# A nanobody against an arsenate reductase family protein

The binder covers a mostly helical surface of an arsenate reductase family protein, where nonpolar side chains lie among charged and polar ones. Every structure and outcome here is a computed prediction, untested by experiment.

Target sequence: MTPLFLQYPACSTCQKAKKWLIENNIEYTNRLIVEDNPTVEELKAWIPRSGLPIKKFFNTSGLVYKELKLSEKLPSMTEEEQIALLATNGKLVKRPLVVTDSFVLVGFKPDEWEKLK

Starting nanobody: QVQLVESGGGLVQPGGSLRLSCAASGFTFSDYAMGWFRQDPGKEREFVAALSIRFGLAAYADSVKGRFTISRDNAKNTLYLQMNNPKPEDTAVYYCARGDSPIFRFRAEEYDYWGQGTQVTVSS

The two are predicted to dock like this:
């Protein structure tokens, strides 16, 4: 599977991640995380594949996260409810994401992204 | 039996305000998300606002953000839409709807129960 790169073009971290992918000759399928946001089914598959807790998939620095006061509300929600919430709005989802058949990378961390090579 | 009854529609002046009510019965109010949609003749229903009642999470269409406020009164099982600074383009039949889960959705086809609608007309 060609890696799926979910990103927001105006995000500086996504721009750094894109530059890193190109410089390392890694082919990828581009996906706009806000306009073509992750679905419930995708998140149900991706979150376990990442090995990370679901909270790492939230864009905690984002305006939507803060406006909804999610830091206060998420502890009372089940994982299924949190996935449903993530699927409502791509601005809630941490970016960039890279999805492969075997692993999912959340946020741009060059050491962790070496797995793509 | 699930019932949703809208009220509070009518004629409003630009820059004024109007509050729509949706009296709900036949289900546990806090178990579901509810929303407001609106429709012009010959068009599909358009998302206006939604509320995940249990969590107090609200979402708004960009066209109404900052002007409309969705709220509820759990004791009365009533959903509200406060329409401040209405514009002529807000003229429509407004519908209250209930989903099948506690988290709101944006598409009308994902809502199972609908009220009869209430007309809002914003004069020019």
């Amino acid at each position: 599977m060609t890696p799926l790169f979910l990103q927001y073009p105006a995000c500086s971290t996504c721009q750094k991640a894109k530059k890193w992918l190109i410089e390392n000759n890694i082919e990828y399928t581009n996906r706009l995380i806000v306009e073509d946001n992750p679905t419930v089914e995708e998140l149900k598959a991706w979150i376990p594949r990442s090995g990370l807790p679901i909270k790492k998939f939230f864009n905690t620095s984002g305006l939507v996260y803060k406006e909804l006061k999610l830091s206060e509300k998420l502890p009372s929600m089940t994982e299924e409810e949190q996935i449903a919430l993530l699927a409502t709005n791509g601005k809630l989802v941490k970016r960039p994401l890279v999805v492969t058949d075997s692993f999912v990378l959340v946020g741009f961390k060059p050491d962790e992204w070496e797995k793509l090579k | 039996q699930v019932q949703l009854v809208e009220s509070g529609g009518g004629l409003v002046q630009p820059g004024g305000s109007l509050r729509l009510s949706c009296a709900a019965s036949g289900f546990t109010f806090s178990d579901y998300a509810m929303g407001w949609f609106r429709q012009d003749p010959g068009k599909e229903r358009e998302f206006v606002a939604a509320l995940s009642i249990r969590f107090g999470l609200a979402a708004y269409a960009d066209s109404v953000k900052g002007r409309f406020t969705i709220s509820r009164d759990n004791a009365k099982n009533t959903l509200y839409l406060q329409m401040n600074n209405p514009k002529p383009e807000d003229t429509a039949v407004y519908y209250c709807a209930r989903g099948d889960s506690p988290i709101f959705r944006f598409r009308a086809e994902e809502y199972d129960y609908w009220g009869q609608g209430t007309q809002v007309t914003v004069s020019s």

Numbering runs sequentially along each chain and follows no antibody scheme. All substitutions are in the nanobody's binding loops, CDR1 to CDR3. Each trial is built on and compared with the reference, the best design so far, which is initially the starting nanobody.

## CDR3 and its neighbor CDR2

What happens when CDR3 takes Ile103→Arg and Phe106→Trp?

Predicted binding is weaker. The pair adds a positive charge and a larger ring, but neither this variant nor the starting nanobody settles into a dependable pose, so contacts cannot explain the difference.

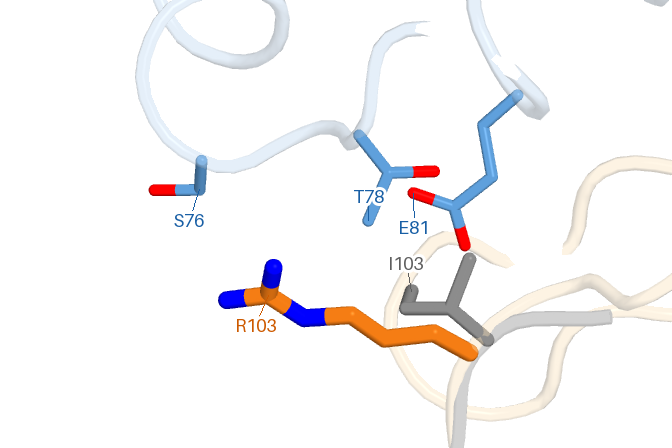
Ile103→Arg is shown with target Ser76, Thr78 and Glu81, the old side chain in gray, the new one in orange and the target's residues in blue. Dashes in these pictures mark polar contacts in a single prediction; the description keeps to bonds found in a majority of the models.

How do Ile103→Trp and Arg105→Tyr fare in the same loop?

The variant scores below the reference. Two aromatic rings replace an aliphatic side chain and a charged one, and the binder's placement stays uncertain.

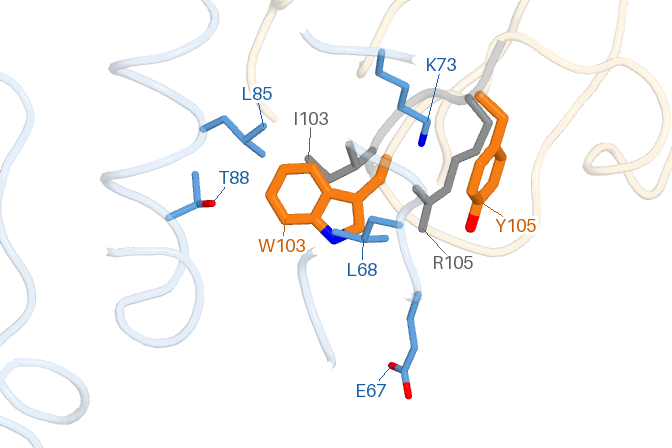
Ile103→Trp and Arg105→Tyr are shown with target Leu68, Lys73, Leu85 and Thr88.

What follows from Leu57→Pro in CDR2 with Ile103→Leu in CDR3?

Predicted affinity is about the same, and the reference stays. Proline restricts the backbone, while leucine only reshapes a nonpolar side chain. Without a reliable pose, there is no telling whether both are neutral or their effects cancel.

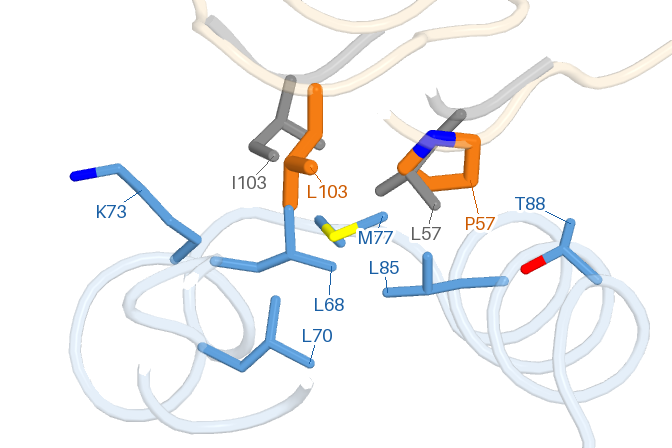
Leu57→Pro and Ile103→Leu appear with target Leu68, Met77 and Leu85.

What is the effect of Arg54→His in CDR2 with Phe104→Asn in CDR3?

This pair comes out behind in the prediction. It gives up a long, charged side chain and a nonpolar ring, but the pose is too uncertain to show which loss matters.

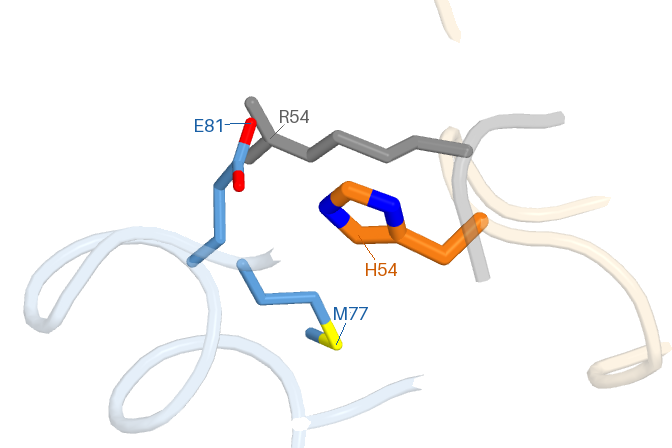
Arg54→His is drawn with target Met77 and Glu81.

Where does Ala58→Tyr in CDR2, combined with Ile103→Tyr, rank?

It ranks lower than the reference. Both positions gain a hydroxyl-bearing ring, yet the model still finds no clear way to seat the binder.

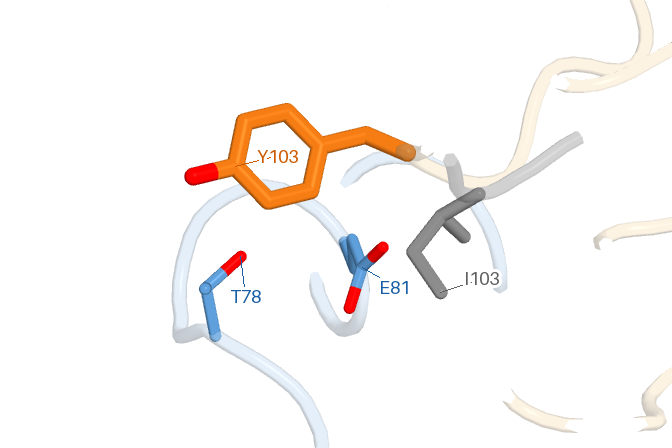
Ile103→Tyr appears with target Thr78 and Glu81.

What do Arg54→Ser and Leu57→Glu do together in CDR2?

They lower predicted affinity. The loop loses a positive charge and trades a nonpolar side chain for an acid, though no trustworthy contacts link either change to the result.

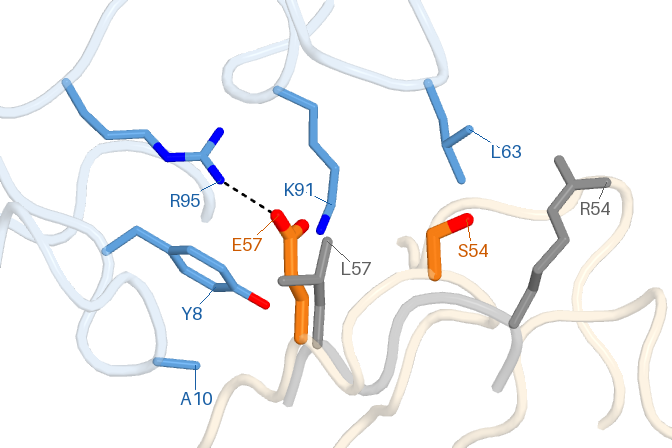
Arg54→Ser and Leu57→Glu are shown with target Tyr8, Leu63, Lys91 and Arg95.

How does CDR3 respond to Ile103→Thr and Phe106→Met?

The design falls behind in the prediction. Position 103 becomes smaller and more polar, and a flexible chain replaces the ring at 106. The pose remains unresolved, as does the cause.

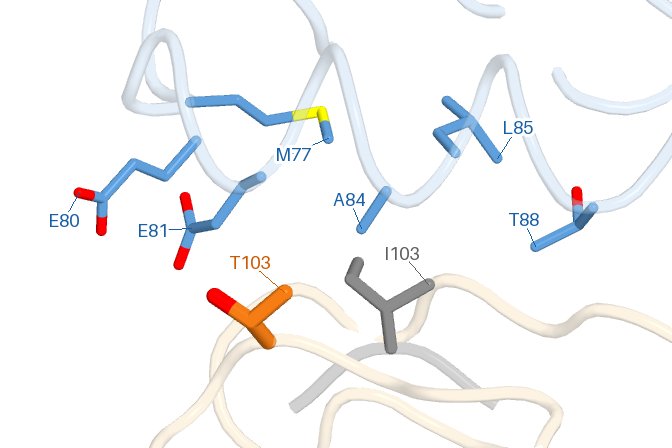
Ile103→Thr is drawn with target Glu81, Ala84 and Leu85.

What does Phe55→Tyr do in CDR2?

Predicted binding is far stronger, and this variant becomes the reference. Where the Phe55 design has no dependable pose, this one adopts a defined position. Tyr55 rests against target Met77 and Glu81, hydrogen-bonds to Glu81 and makes a backbone hydrogen bond with target Lys73.

The only chemical addition is a hydroxyl group, a good donor for a carboxylate. It plausibly fixes the ring beside Glu81, while the ring itself covers the nonpolar methionine.

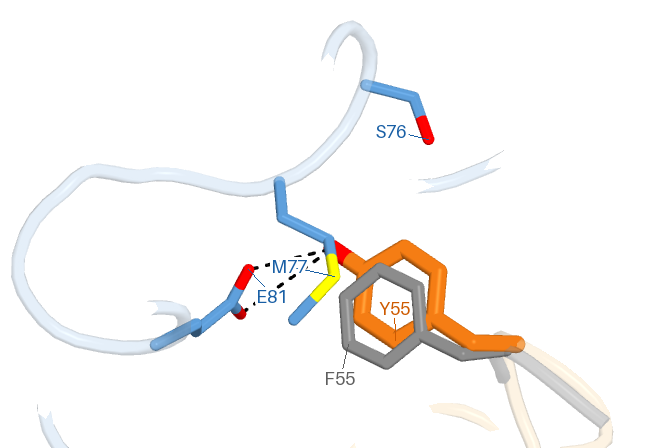
Phe55→Tyr is shown with target Ser76, Met77 and Glu81.

## The middle of CDR2

With Tyr55 in place, what does Leu57→Pro do alone?

The variant scores below the reference. Binder Leu57 nestles against target Leu68, Lys73 and Leu85, whereas Pro57 meets target Thr88 in a different pose. Proline probably lacks the reach to cover the two leucines and may also bend the loop. The earlier tie involving Pro57 included a second substitution and had no settled interface to disturb.

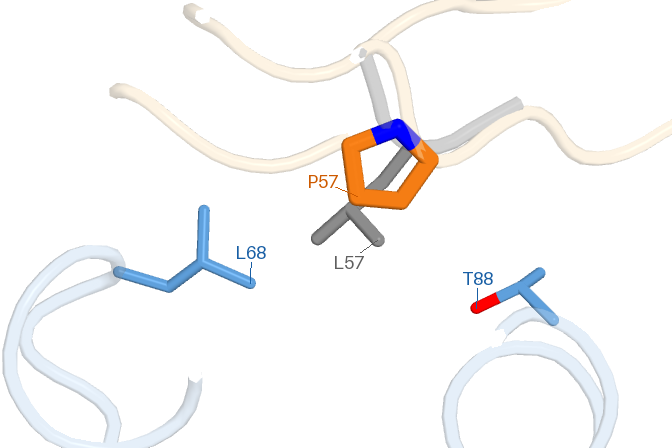
Leu57→Pro appears with target Leu68 and Thr88.

What comes of pairing Tyr55→Gly with Ile103→Tyr?

Predicted affinity is much lower. In the reference, binder Tyr55 engages target Lys73, Met77 and Glu81, and binder Ile103 lies against target Glu81 and Ala84. The variant has no reliable pose. Losing Tyr55's ring and hydroxyl is a likely cause, but extra bulk at 103 may contribute too.

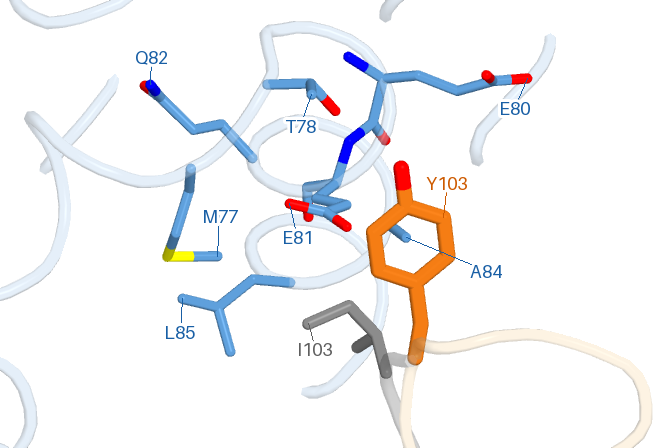
Ile103→Tyr is drawn with target Glu81, Ala84 and Leu85.

How do Gly56→Thr in CDR2 and Arg105→Ala in CDR3 compare with the reference?

They rank far lower. Beforehand, binder Gly56 only grazes target Lys73, and binder Arg105 only brushes target Val40. Afterward, the model cannot place the binder with confidence. Such light contacts do not explain so large a drop, and the two substitutions cannot be judged separately.

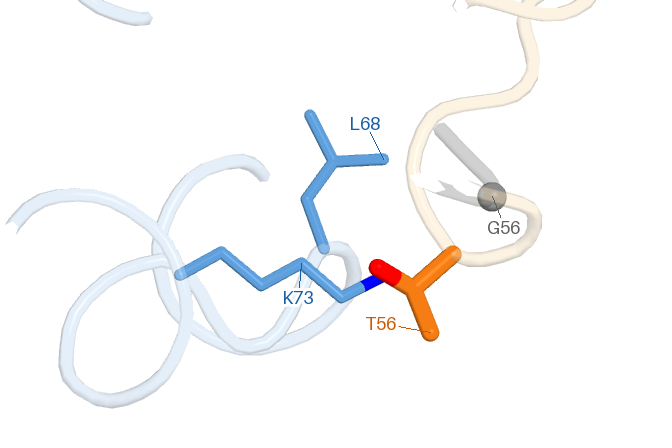
Gly56→Thr is shown with target Leu68 and Lys73.

## Around target Leu68, Lys73 and Thr88

What happens with Leu57→Ile in CDR2 and Phe104→His in CDR3?

The pair comes out ahead in the prediction and is carried forward. Like the leucine before it, binder Ile57 sits against target Leu68, Lys73 and Leu85. Binder His104 keeps the phenylalanine's contact with target Thr88.

Since the partners are unchanged, the gain has no obvious source. Isoleucine may fit the nonpolar patch more snugly, or a more polar ring may suit threonine, but neither substitution is tested alone.

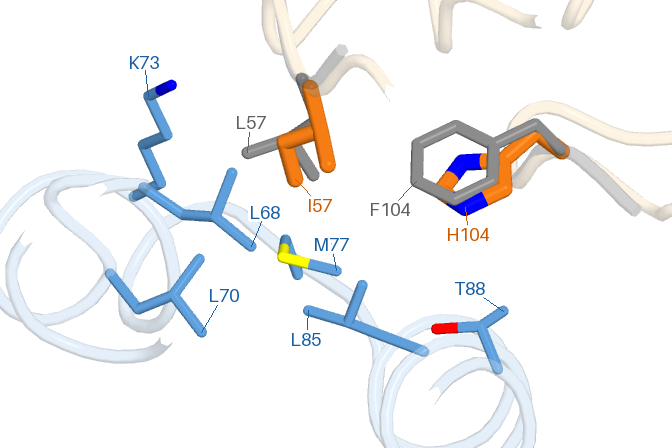
Leu57→Ile and Phe104→His appear with target Leu68, Lys73, Leu85 and Thr88.

What do Gly56→Asp and Ala58→Phe do in CDR2?

They leave predicted binding essentially unchanged and are not kept. Binder Asp56 turns glycine's faint touch on target Lys73 into a backbone hydrogen bond. Binder Phe58 leans on target Glu67 and Leu68, where alanine scarcely reaches Leu68. Meanwhile, binder Ile57 exchanges its contact with Lys73 for one with target Met77. Added contacts alone do not guarantee a higher rank.

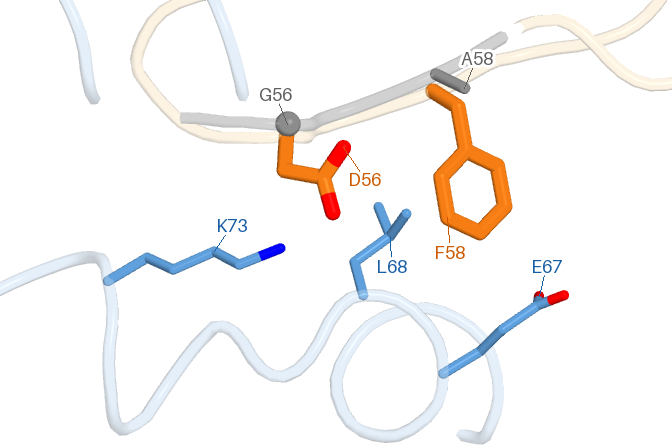
Gly56→Asp and Ala58→Phe are drawn with target Glu67, Leu68 and Lys73.

What if Gly56→Asp is paired instead with Ser30→Asp in CDR1?

Predicted affinity is higher, making this the new reference. Binder position 30 has no lasting contact with the target as either serine or aspartate, and Asp56, like glycine, only skims target Lys73. Direct contacts therefore do not account for the gain. Added negative charge near the lysine might help, but the credit belongs to the pair.

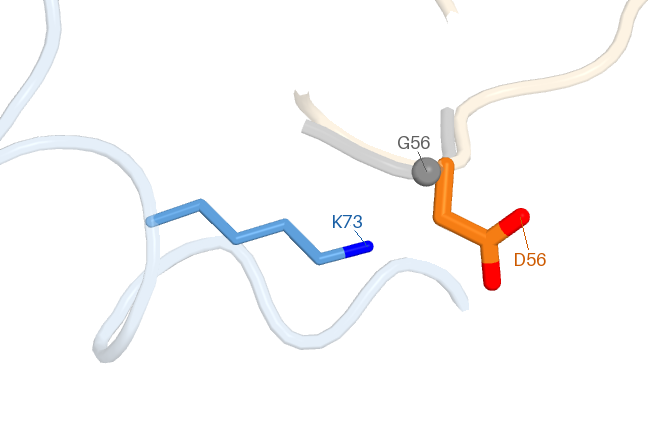
Gly56→Asp is shown with target Lys73.

How does the design respond to Ile57→Val in CDR2 and Phe106→His in CDR3?

It scores far below the reference. There, binder Ile57 covers target Leu68 and Leu85, and binder Phe106 rests on target Thr88. The variant no longer holds a definite pose. Valine is one carbon shorter and histidine is smaller and more polar than phenylalanine, so lost nonpolar packing at either site, or both, is a reasonable explanation.

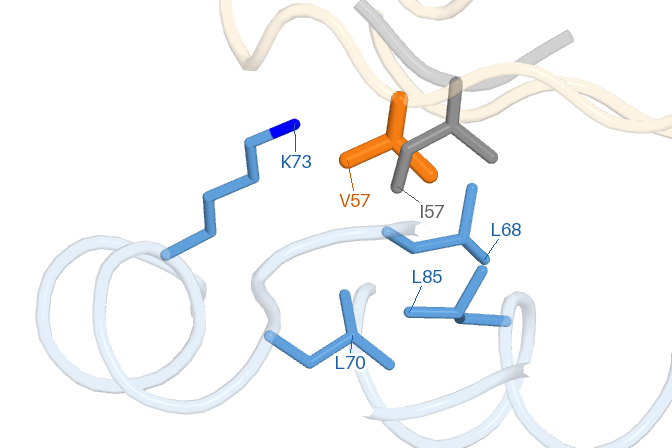
Ile57→Val appears with target Leu68, Lys73 and Leu85.

## CDR3 beside target Glu81

What is the effect of Pro102→Arg in CDR3?

Predicted binding is much weaker. Binder Pro102 lies against target Glu81. Arg102 reaches target Glu80, Glu81 and Ala84, but also brings its positive charge close to target Lys44.

The pose shifts, and although binder Ile57 picks up target Met77, binder Arg54 loses its salt bridge to Glu81 and binder Ile103 leaves Glu81 and Ala84. Arginine might seem suited to two glutamates, yet its bulk, the charge repulsion or the loss of proline's rigidity appears to unseat its neighbors.

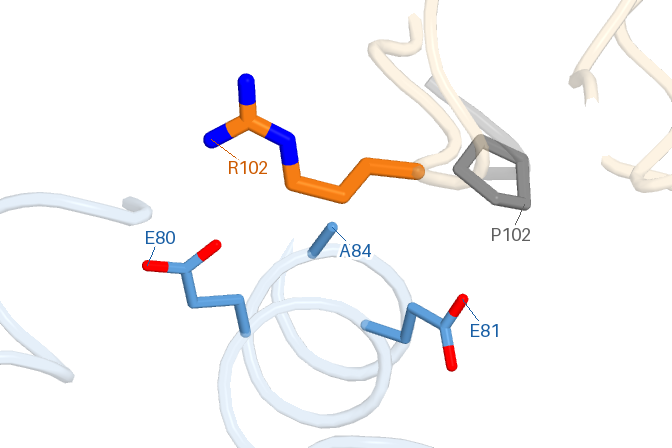
Pro102→Arg is drawn with target Glu80, Glu81 and Ala84.

## What this surface wants

The best design overall carries Ser30→Asp, Phe55→Tyr, Gly56→Asp, Leu57→Ile and Phe104→His. It ranks far above the starting nanobody and has a confidently modelled interface.

Final nanobody: QVQLVESGGGLVQPGGSLRLSCAASGFTFDDYAMGWFRQDPGKEREFVAALSIRYDIAAYADSVKGRFTISRDNAKNTLYLQMNNPKPEDTAVYYCARGDSPIHRFRAEEYDYWGQGTQVTVSS

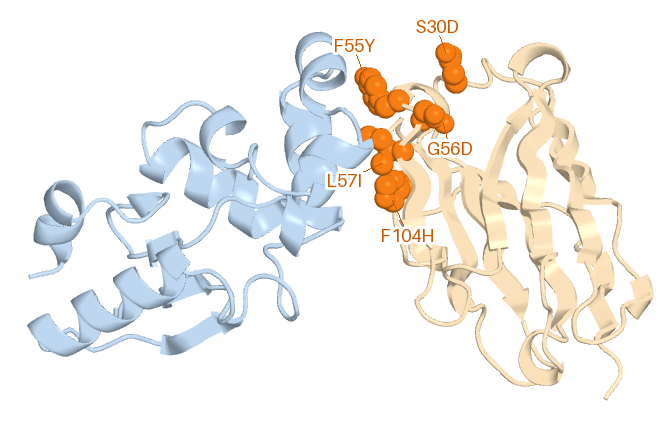
The whole final complex is shown with the target in pale blue, the binder in pale orange and the side chains that differ from the start as orange spheres.

Above all, the predictions favor tyrosine at binder position 55, the only substitution shown to help by itself. It offers a ring to target Met77, a hydrogen bond to target Glu81 and a backbone hydrogen bond with target Lys73. Glu81 is the hub of the interface, also receiving a salt bridge from binder Arg54 and packing from binder Pro102 and Ile103, the latter reaching target Ala84 as well.

Target Leu68 and Leu85 appear to want a branched nonpolar side chain the size of isoleucine or leucine at binder position 57. Target Thr88 is covered by rings, the binder's His104 and Phe106. Aspartates at binder positions 30 and 56 are favored as a pair, though neither makes a firm contact.

The predictions argue against proline at 57 once Tyr55 is present, and against arginine at 102, where it approaches target Lys44. They also discourage removing the side chain at 55, putting large aromatics at 103, shrinking 57 and 106, or combining threonine at 56 with alanine at 105, although that evidence comes only from paired substitutions.